# A nanobody against a helical face of charged multivesicular body protein 1a

A helix that displays nonpolar and charged side chains side by side poses a mixed problem of recognition. A binder must cover the nonpolar surface while leaving nearby charges either solvated or paired. This site on charged multivesicular body protein 1a, from Poales, was such a surface, with two phenylalanines, a methionine and an alanine lying among acidic and basic residues.

Target sequence: MGNPEKLMAQIFDLKFTSKSLQRQARKCEKEEKEQKLKVKKAIEKGNVDGARIYAENAIRKRTEHMNYLRLASRLDAVVARLDTQAKMQAIGKSMGSIVKSLDSSLATGNLQKMSETMDSFERQFVNMEVSVGLPQAAAHAIPAAKDKEKVDEDDLTRRLAELKARG

Starting nanobody: EVQLVESGGGLVQPGRSLTLSCAASGFTLSSYFAGWYRQAPGKQRELVAAIKGGLTFYADSVKGRFTISRDNAKNSIYLQMNSLRPEDTALYYCAAFDLRSEYYSYWGQGTQVTVSS

Every structure and outcome described here came from computation, and none was measured in an experiment. Residues are numbered sequentially along each chain, without an antibody numbering scheme.

In the starting model, the binder's CDR2 lay over target Phe12 and Phe16, CDR1 touched Ala9, CDR3 ran past Lys6 and Gln10, and the framework met Glu5. Each variant was made by replacements in the reference, meaning the best binder design so far, and was compared with it.

## CDR3 and CDR2 along the helix

Y103W scored about level with the starting design. Binder Tyr103 had only grazed target Lys6, and tryptophan did no more. The pose shifted, exchanging contacts around target Phe12 and breaking the salt bridge from binder Lys52 to target Asp103. The replacement was not kept.

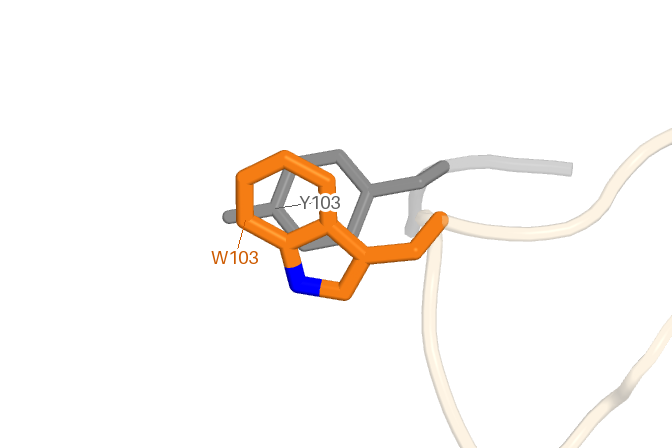
Y103W is shown with the old side chain gray and the new one orange; target residues, blue in close-ups, are too distant to be drawn here. In every panel, a dashed line is a polar contact in that particular model; a bond that most other predictions lack is treated as absent in the text.

F57I with L99V gave a large predicted loss. Binder Phe57 had rested against target Phe12, Lys15, Phe16 and Lys19, and binder Leu99 against Ala9, Gln10 and Asp13. The variant could not be placed reliably on the target, and neither replacement could be blamed separately.

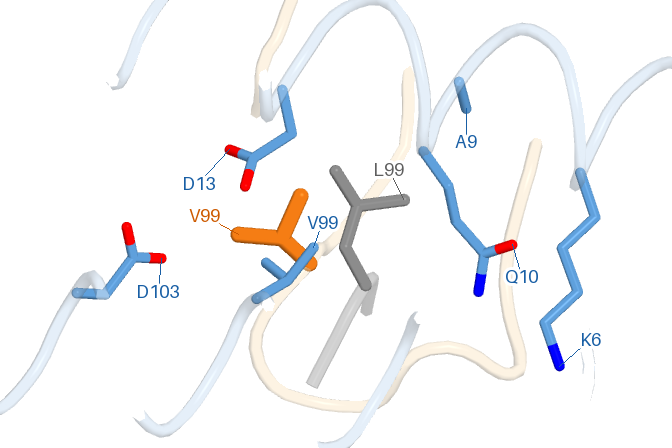
L99V is shown with target Lys6, Ala9, Gln10, Asp13, Val99 and Asp103.

F57A was predicted to improve binding and became the reference. Alanine gave up target Lys19 but still reached Phe12, Lys15 and Phe16. Binder Phe33 and Ala50 now also met Phe12, and Leu47 reached target Met8. Removing the ring may have let the surrounding surface settle against the helix, outweighing the loss of the Lys52 bridge to target Asp103 and of Leu99 packing against target Gln10.

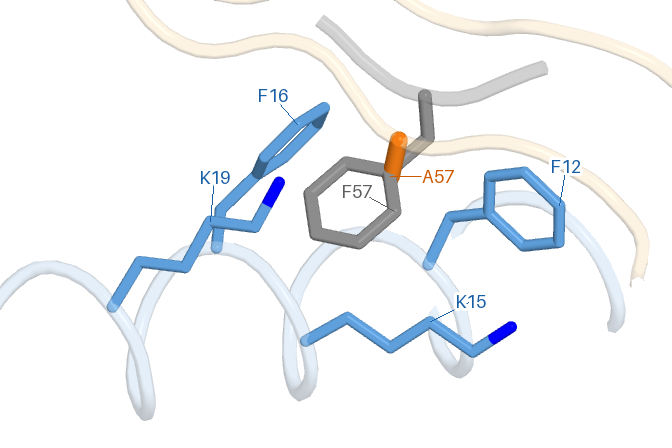
F57A is shown with target Phe12, Lys15, Phe16 and Lys19.

## Around target Phe12, Asp13 and Phe16

K52W was computed to be strongly unfavorable. Binder Lys52 had paired with target Asp13 while lying against Phe16, and no dependable pose emerged with tryptophan. Lysine plausibly suited this boundary because it offers a hydrocarbon stem to the ring and a positive tip to the carboxylate.

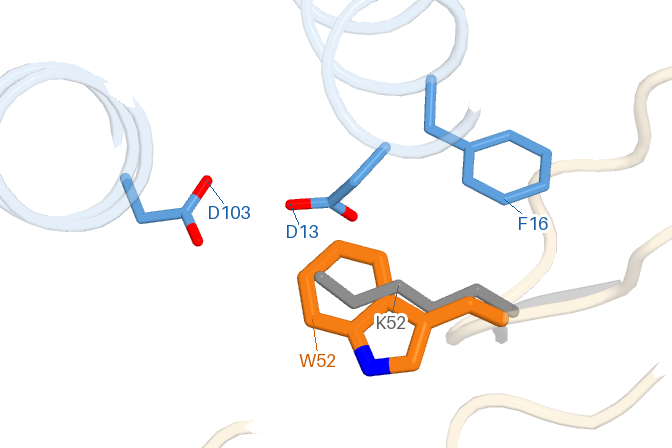
K52W, laid onto the earlier design's pose, is shown with target Asp13, Phe16 and Asp103.

I51L with K52V scored far below the reference. Binder Ile51 had only brushed target Phe16, whereas valine at 52 removed the charge that paired with Asp13. The binding geometry became uncertain. Losing lysine was the likelier cause, although a contribution from Leu51 could not be excluded.

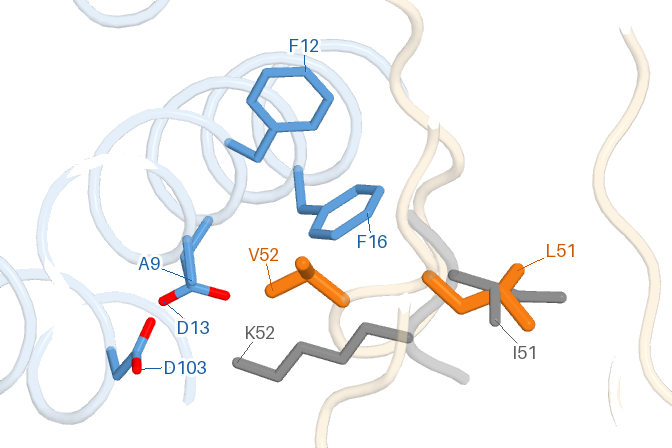
K52V and I51L, laid onto the earlier design's pose, are shown with target Ala9, Phe12, Asp13, Phe16 and Asp103.

L99D was predicted to impair binding severely. Binder Leu99 had covered target Ala9 and Asp13, and the variant had no trustworthy placement. Aspartate probably both removed nonpolar cover and brought a like charge close to Asp13.

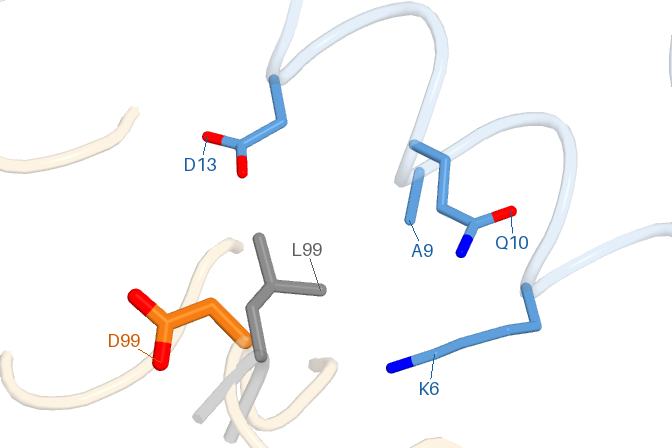
L99D is shown with target Lys6, Ala9, Gln10 and Asp13.

A50M made a poorer predicted binder. Alanine had touched target Phe12 and Phe16, while methionine touched Ala9 and Phe12. Binder Leu99 regained target Gln10, but Thr56 lost its backbone hydrogen bond to target Lys19, and Ala57 lost target Lys15. The longer side chain may have propped CDR2 away from the helix.

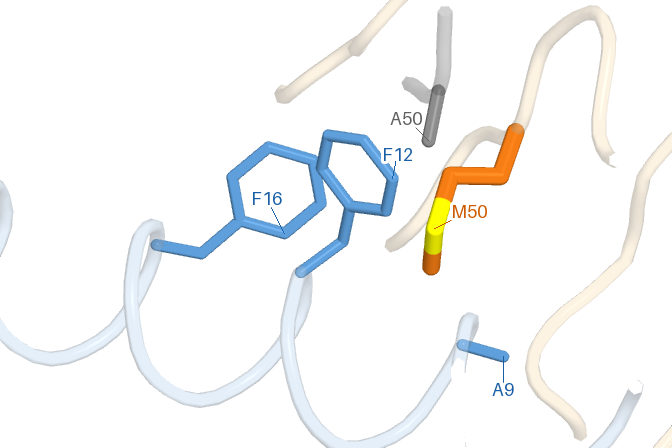
A50M is shown with target Ala9, Phe12 and Phe16.

F33G with I51T was computed to be unfavorable. Binder Phe33 had spanned target Ala9, Phe12 and Phe16, and glycine held none of them. Position 51 stayed marginal. CDR3 rearranged its backbone hydrogen bonds, and its Phe97 left target Glu5 and Lys6. The missing ring was a plausible cause, though it was not tested alone.

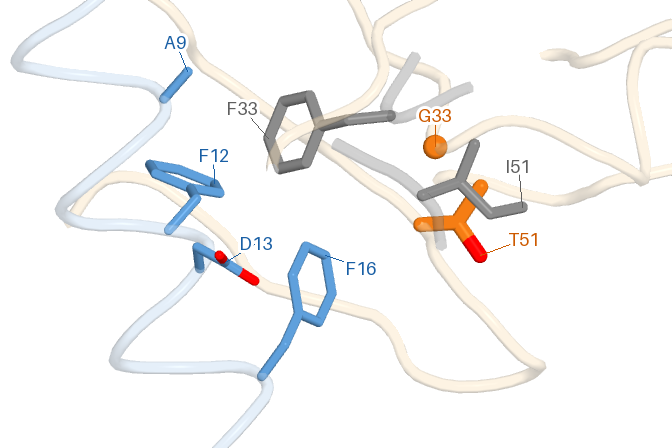
F33G and I51T are shown with target Ala9, Phe12, Asp13 and Phe16.

Y58R with L99D brought a large predicted loss, with no reliable model of the complex. Binder Tyr58 had only skimmed target Phe12 and Lys15. Since L99D alone had been similarly damaging, this variant said little about arginine at 58. The F57A design remained the reference.

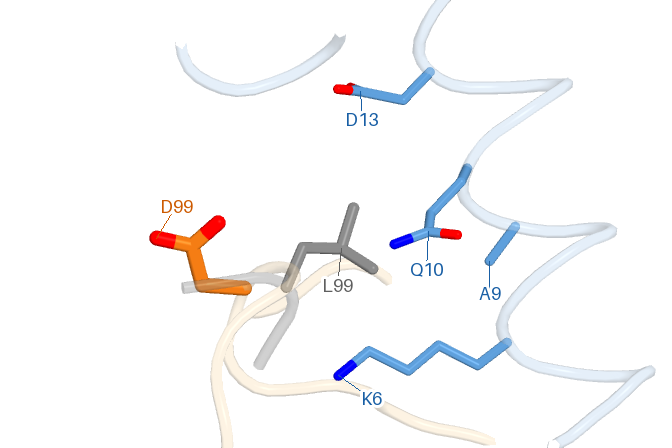
L99D, laid onto the earlier design's pose, is shown with target Lys6, Ala9, Gln10 and Asp13.

## CDR3 near the start of the helix

Y103W, now made alongside Ala57, scored above the reference and was carried forward. Binder Tyr103 had held no stable contact, but tryptophan lay across target Lys6, Ala9, Gln10 and Asp13. Its broad indole apparently more than repaid the loss of the Leu99 contact with target Asp13 and the Ser101 backbone hydrogen bond to target Lys6. The same replacement had been neutral alongside Phe57, so its predicted value depended on a residue in another loop.

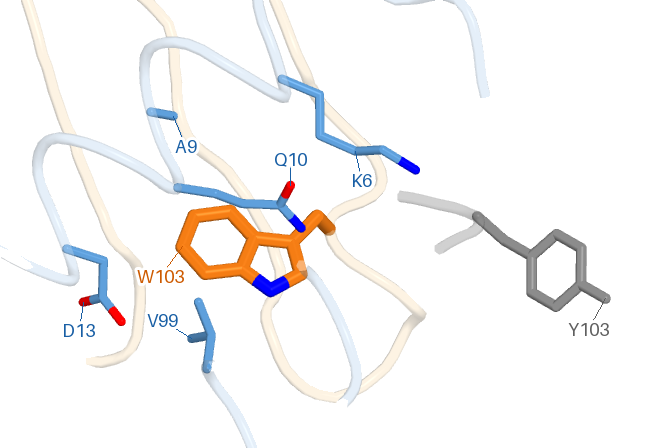
Y103W, with the old binder laid onto the new pose, is shown with target Lys6, Ala9, Gln10, Asp13 and Val99.

S105E was predicted to impair binding. Binder Ser105 had lacked a steady partner, and glutamate formed a hydrogen bond to target Asn3. However, Trp103 lost its contact with target Asp13. A peripheral hydrogen bond, competing with water, may have been worth less than the packing that was disturbed.

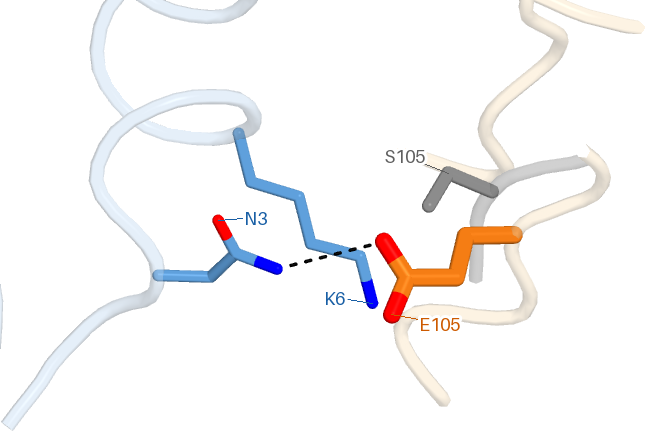
S105E is shown with target Asn3 and Lys6.

## CDR1 and the edge of CDR2

F33Y gave a much poorer predicted binder. Binder Phe33 had by now been touching target Ala9, Phe12, Asp13 and Phe16, and the tyrosine variant could not be positioned with confidence. This enclosed spot may have offered neither room nor a suitable hydrogen-bonding geometry for a hydroxyl.

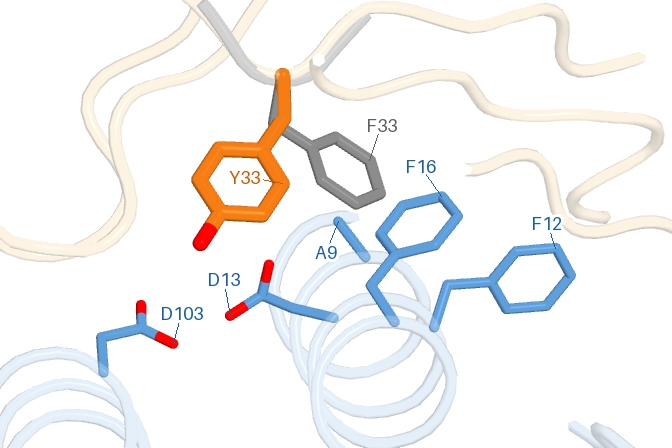
F33Y, laid onto the earlier design's pose, is shown with target Ala9, Phe12, Asp13, Phe16 and Asp103.

F33V with T56Y was computed to be highly unfavorable and left the pose unresolved. Valine probably could not cover the surface that binder Phe33 had spanned. Thr56 had made a backbone hydrogen bond to target Lys19, however, so its replacement might also have mattered.

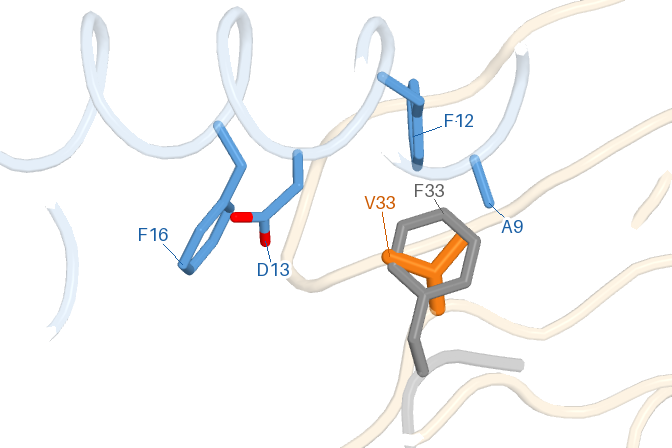
F33V is shown with target Ala9, Phe12, Asp13 and Phe16.

G54D with Y58E produced a predicted gain, and both entered the reference. Where binder Gly54 had made no lasting contact, aspartate formed a salt bridge with target Arg23. Tyr58 had grazed target Phe12 and Lys15, and glutamate grazed only Phe12. The bridge was the visible explanation, but added negative charge may also have suited this basic stretch more generally, and neither replacement was isolated.

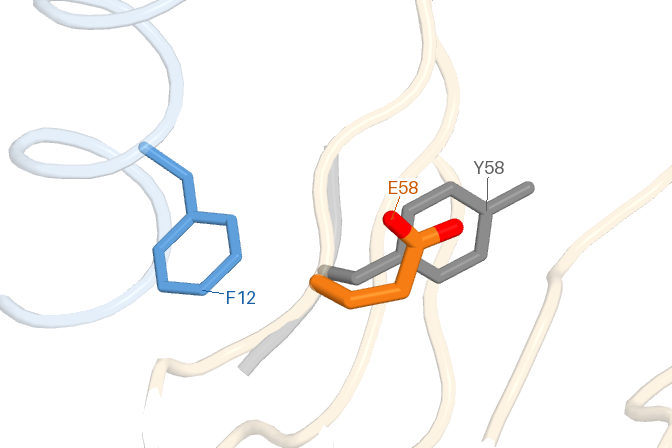
Y58E is shown with target Phe12.

## Rings beside target Lys6 and Ala9

W103L scored below the new reference. Binder Trp103 had reached target Lys6, Ala9, Gln10, Asp13 and Val99, whereas leucine scarcely met Lys6. The pose shifted, bringing binder Phe97 onto target Glu5 and Leu99 onto target Asp13. Nonpolar character alone seemed unable to substitute for the reach of the indole.

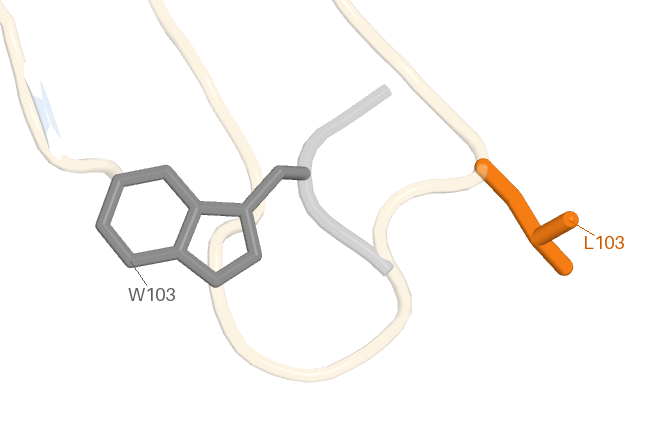
W103L is shown with the old binder laid onto the new pose and no target residue near enough to draw.

F33Y with F97D was predicted to impair binding greatly. Binder Tyr33 kept target Ala9 and Phe16 but lost Phe12 and Asp13. Asp97 gained a salt bridge to target Lys6 but gave up Ala9, and Trp103 came away from target Lys6, Ala9 and Gln10. The new ion pair did not rescue F33Y, which had already been very costly alone.

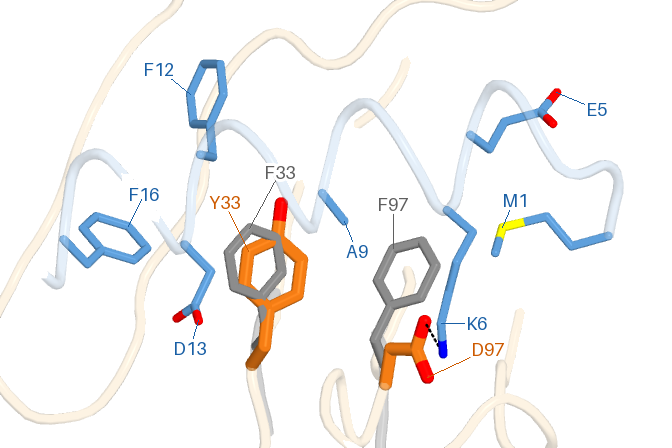
F33Y and F97D are shown with target Met1, Glu5, Lys6, Ala9, Phe12, Asp13 and Phe16.

F97S resulted in a predicted loss. Binder Phe97 had lain against target Lys6 and Ala9, and serine held neither. Trp103 also lost target Ala9, Asp13 and Val99. Both variants lacking Phe97 thus lost tryptophan contacts, suggesting that one ring helped to seat the other.

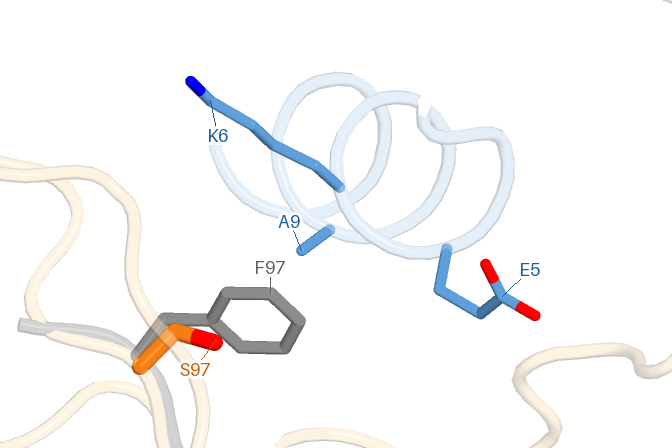
F97S is shown with target Glu5, Lys6 and Ala9.

## The interface as a whole

The best design carried G54D, F57A, Y58E and Y103W. It was a far better predicted binder than the starting nanobody, and its interface was modelled with confidence.

Final sequence: EVQLVESGGGLVQPGRSLTLSCAASGFTLSSYFAGWYRQAPGKQRELVAAIKGDLTAEADSVKGRFTISRDNAKNSIYLQMNSLRPEDTALYYCAAFDLRSEWYSYWGQGTQVTVSS

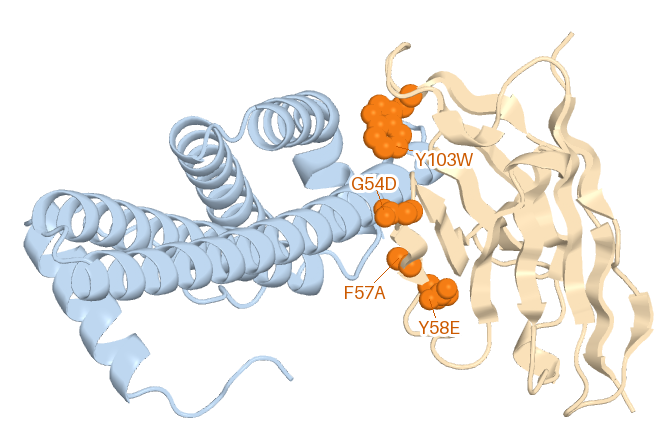
The final complex is shown with the target pale blue, the binder pale orange and the side chains that differ from the start as orange spheres.

The predictions favored aromatic cover along the target helix from Lys6 to Phe16, supplied by binder Phe33, Phe97 and Trp103. Opposite the target's own rings, Phe12 and Phe16, they favored small alanines at binder positions 50 and 57, and Trp103 helped only once Ala57 was present. Complementary charges bordered this core: binder Lys52 met target Asp13 and Asp103, and binder Asp54, introduced together with Glu58, met target Arg23. Framework Tyr37, Arg45 and Trp107 around target Glu5, and Leu47 beside target Met8, completed the interface but were never varied.

The predictions argued against replacing binder Lys52, shrinking or hydroxylating Phe33, enlarging Ala50, or placing an acid at 99 or 105. They also disfavored trading the rings at 97 and 103 for smaller side chains, and a new polar contact did not compensate where aromatic packing was lost.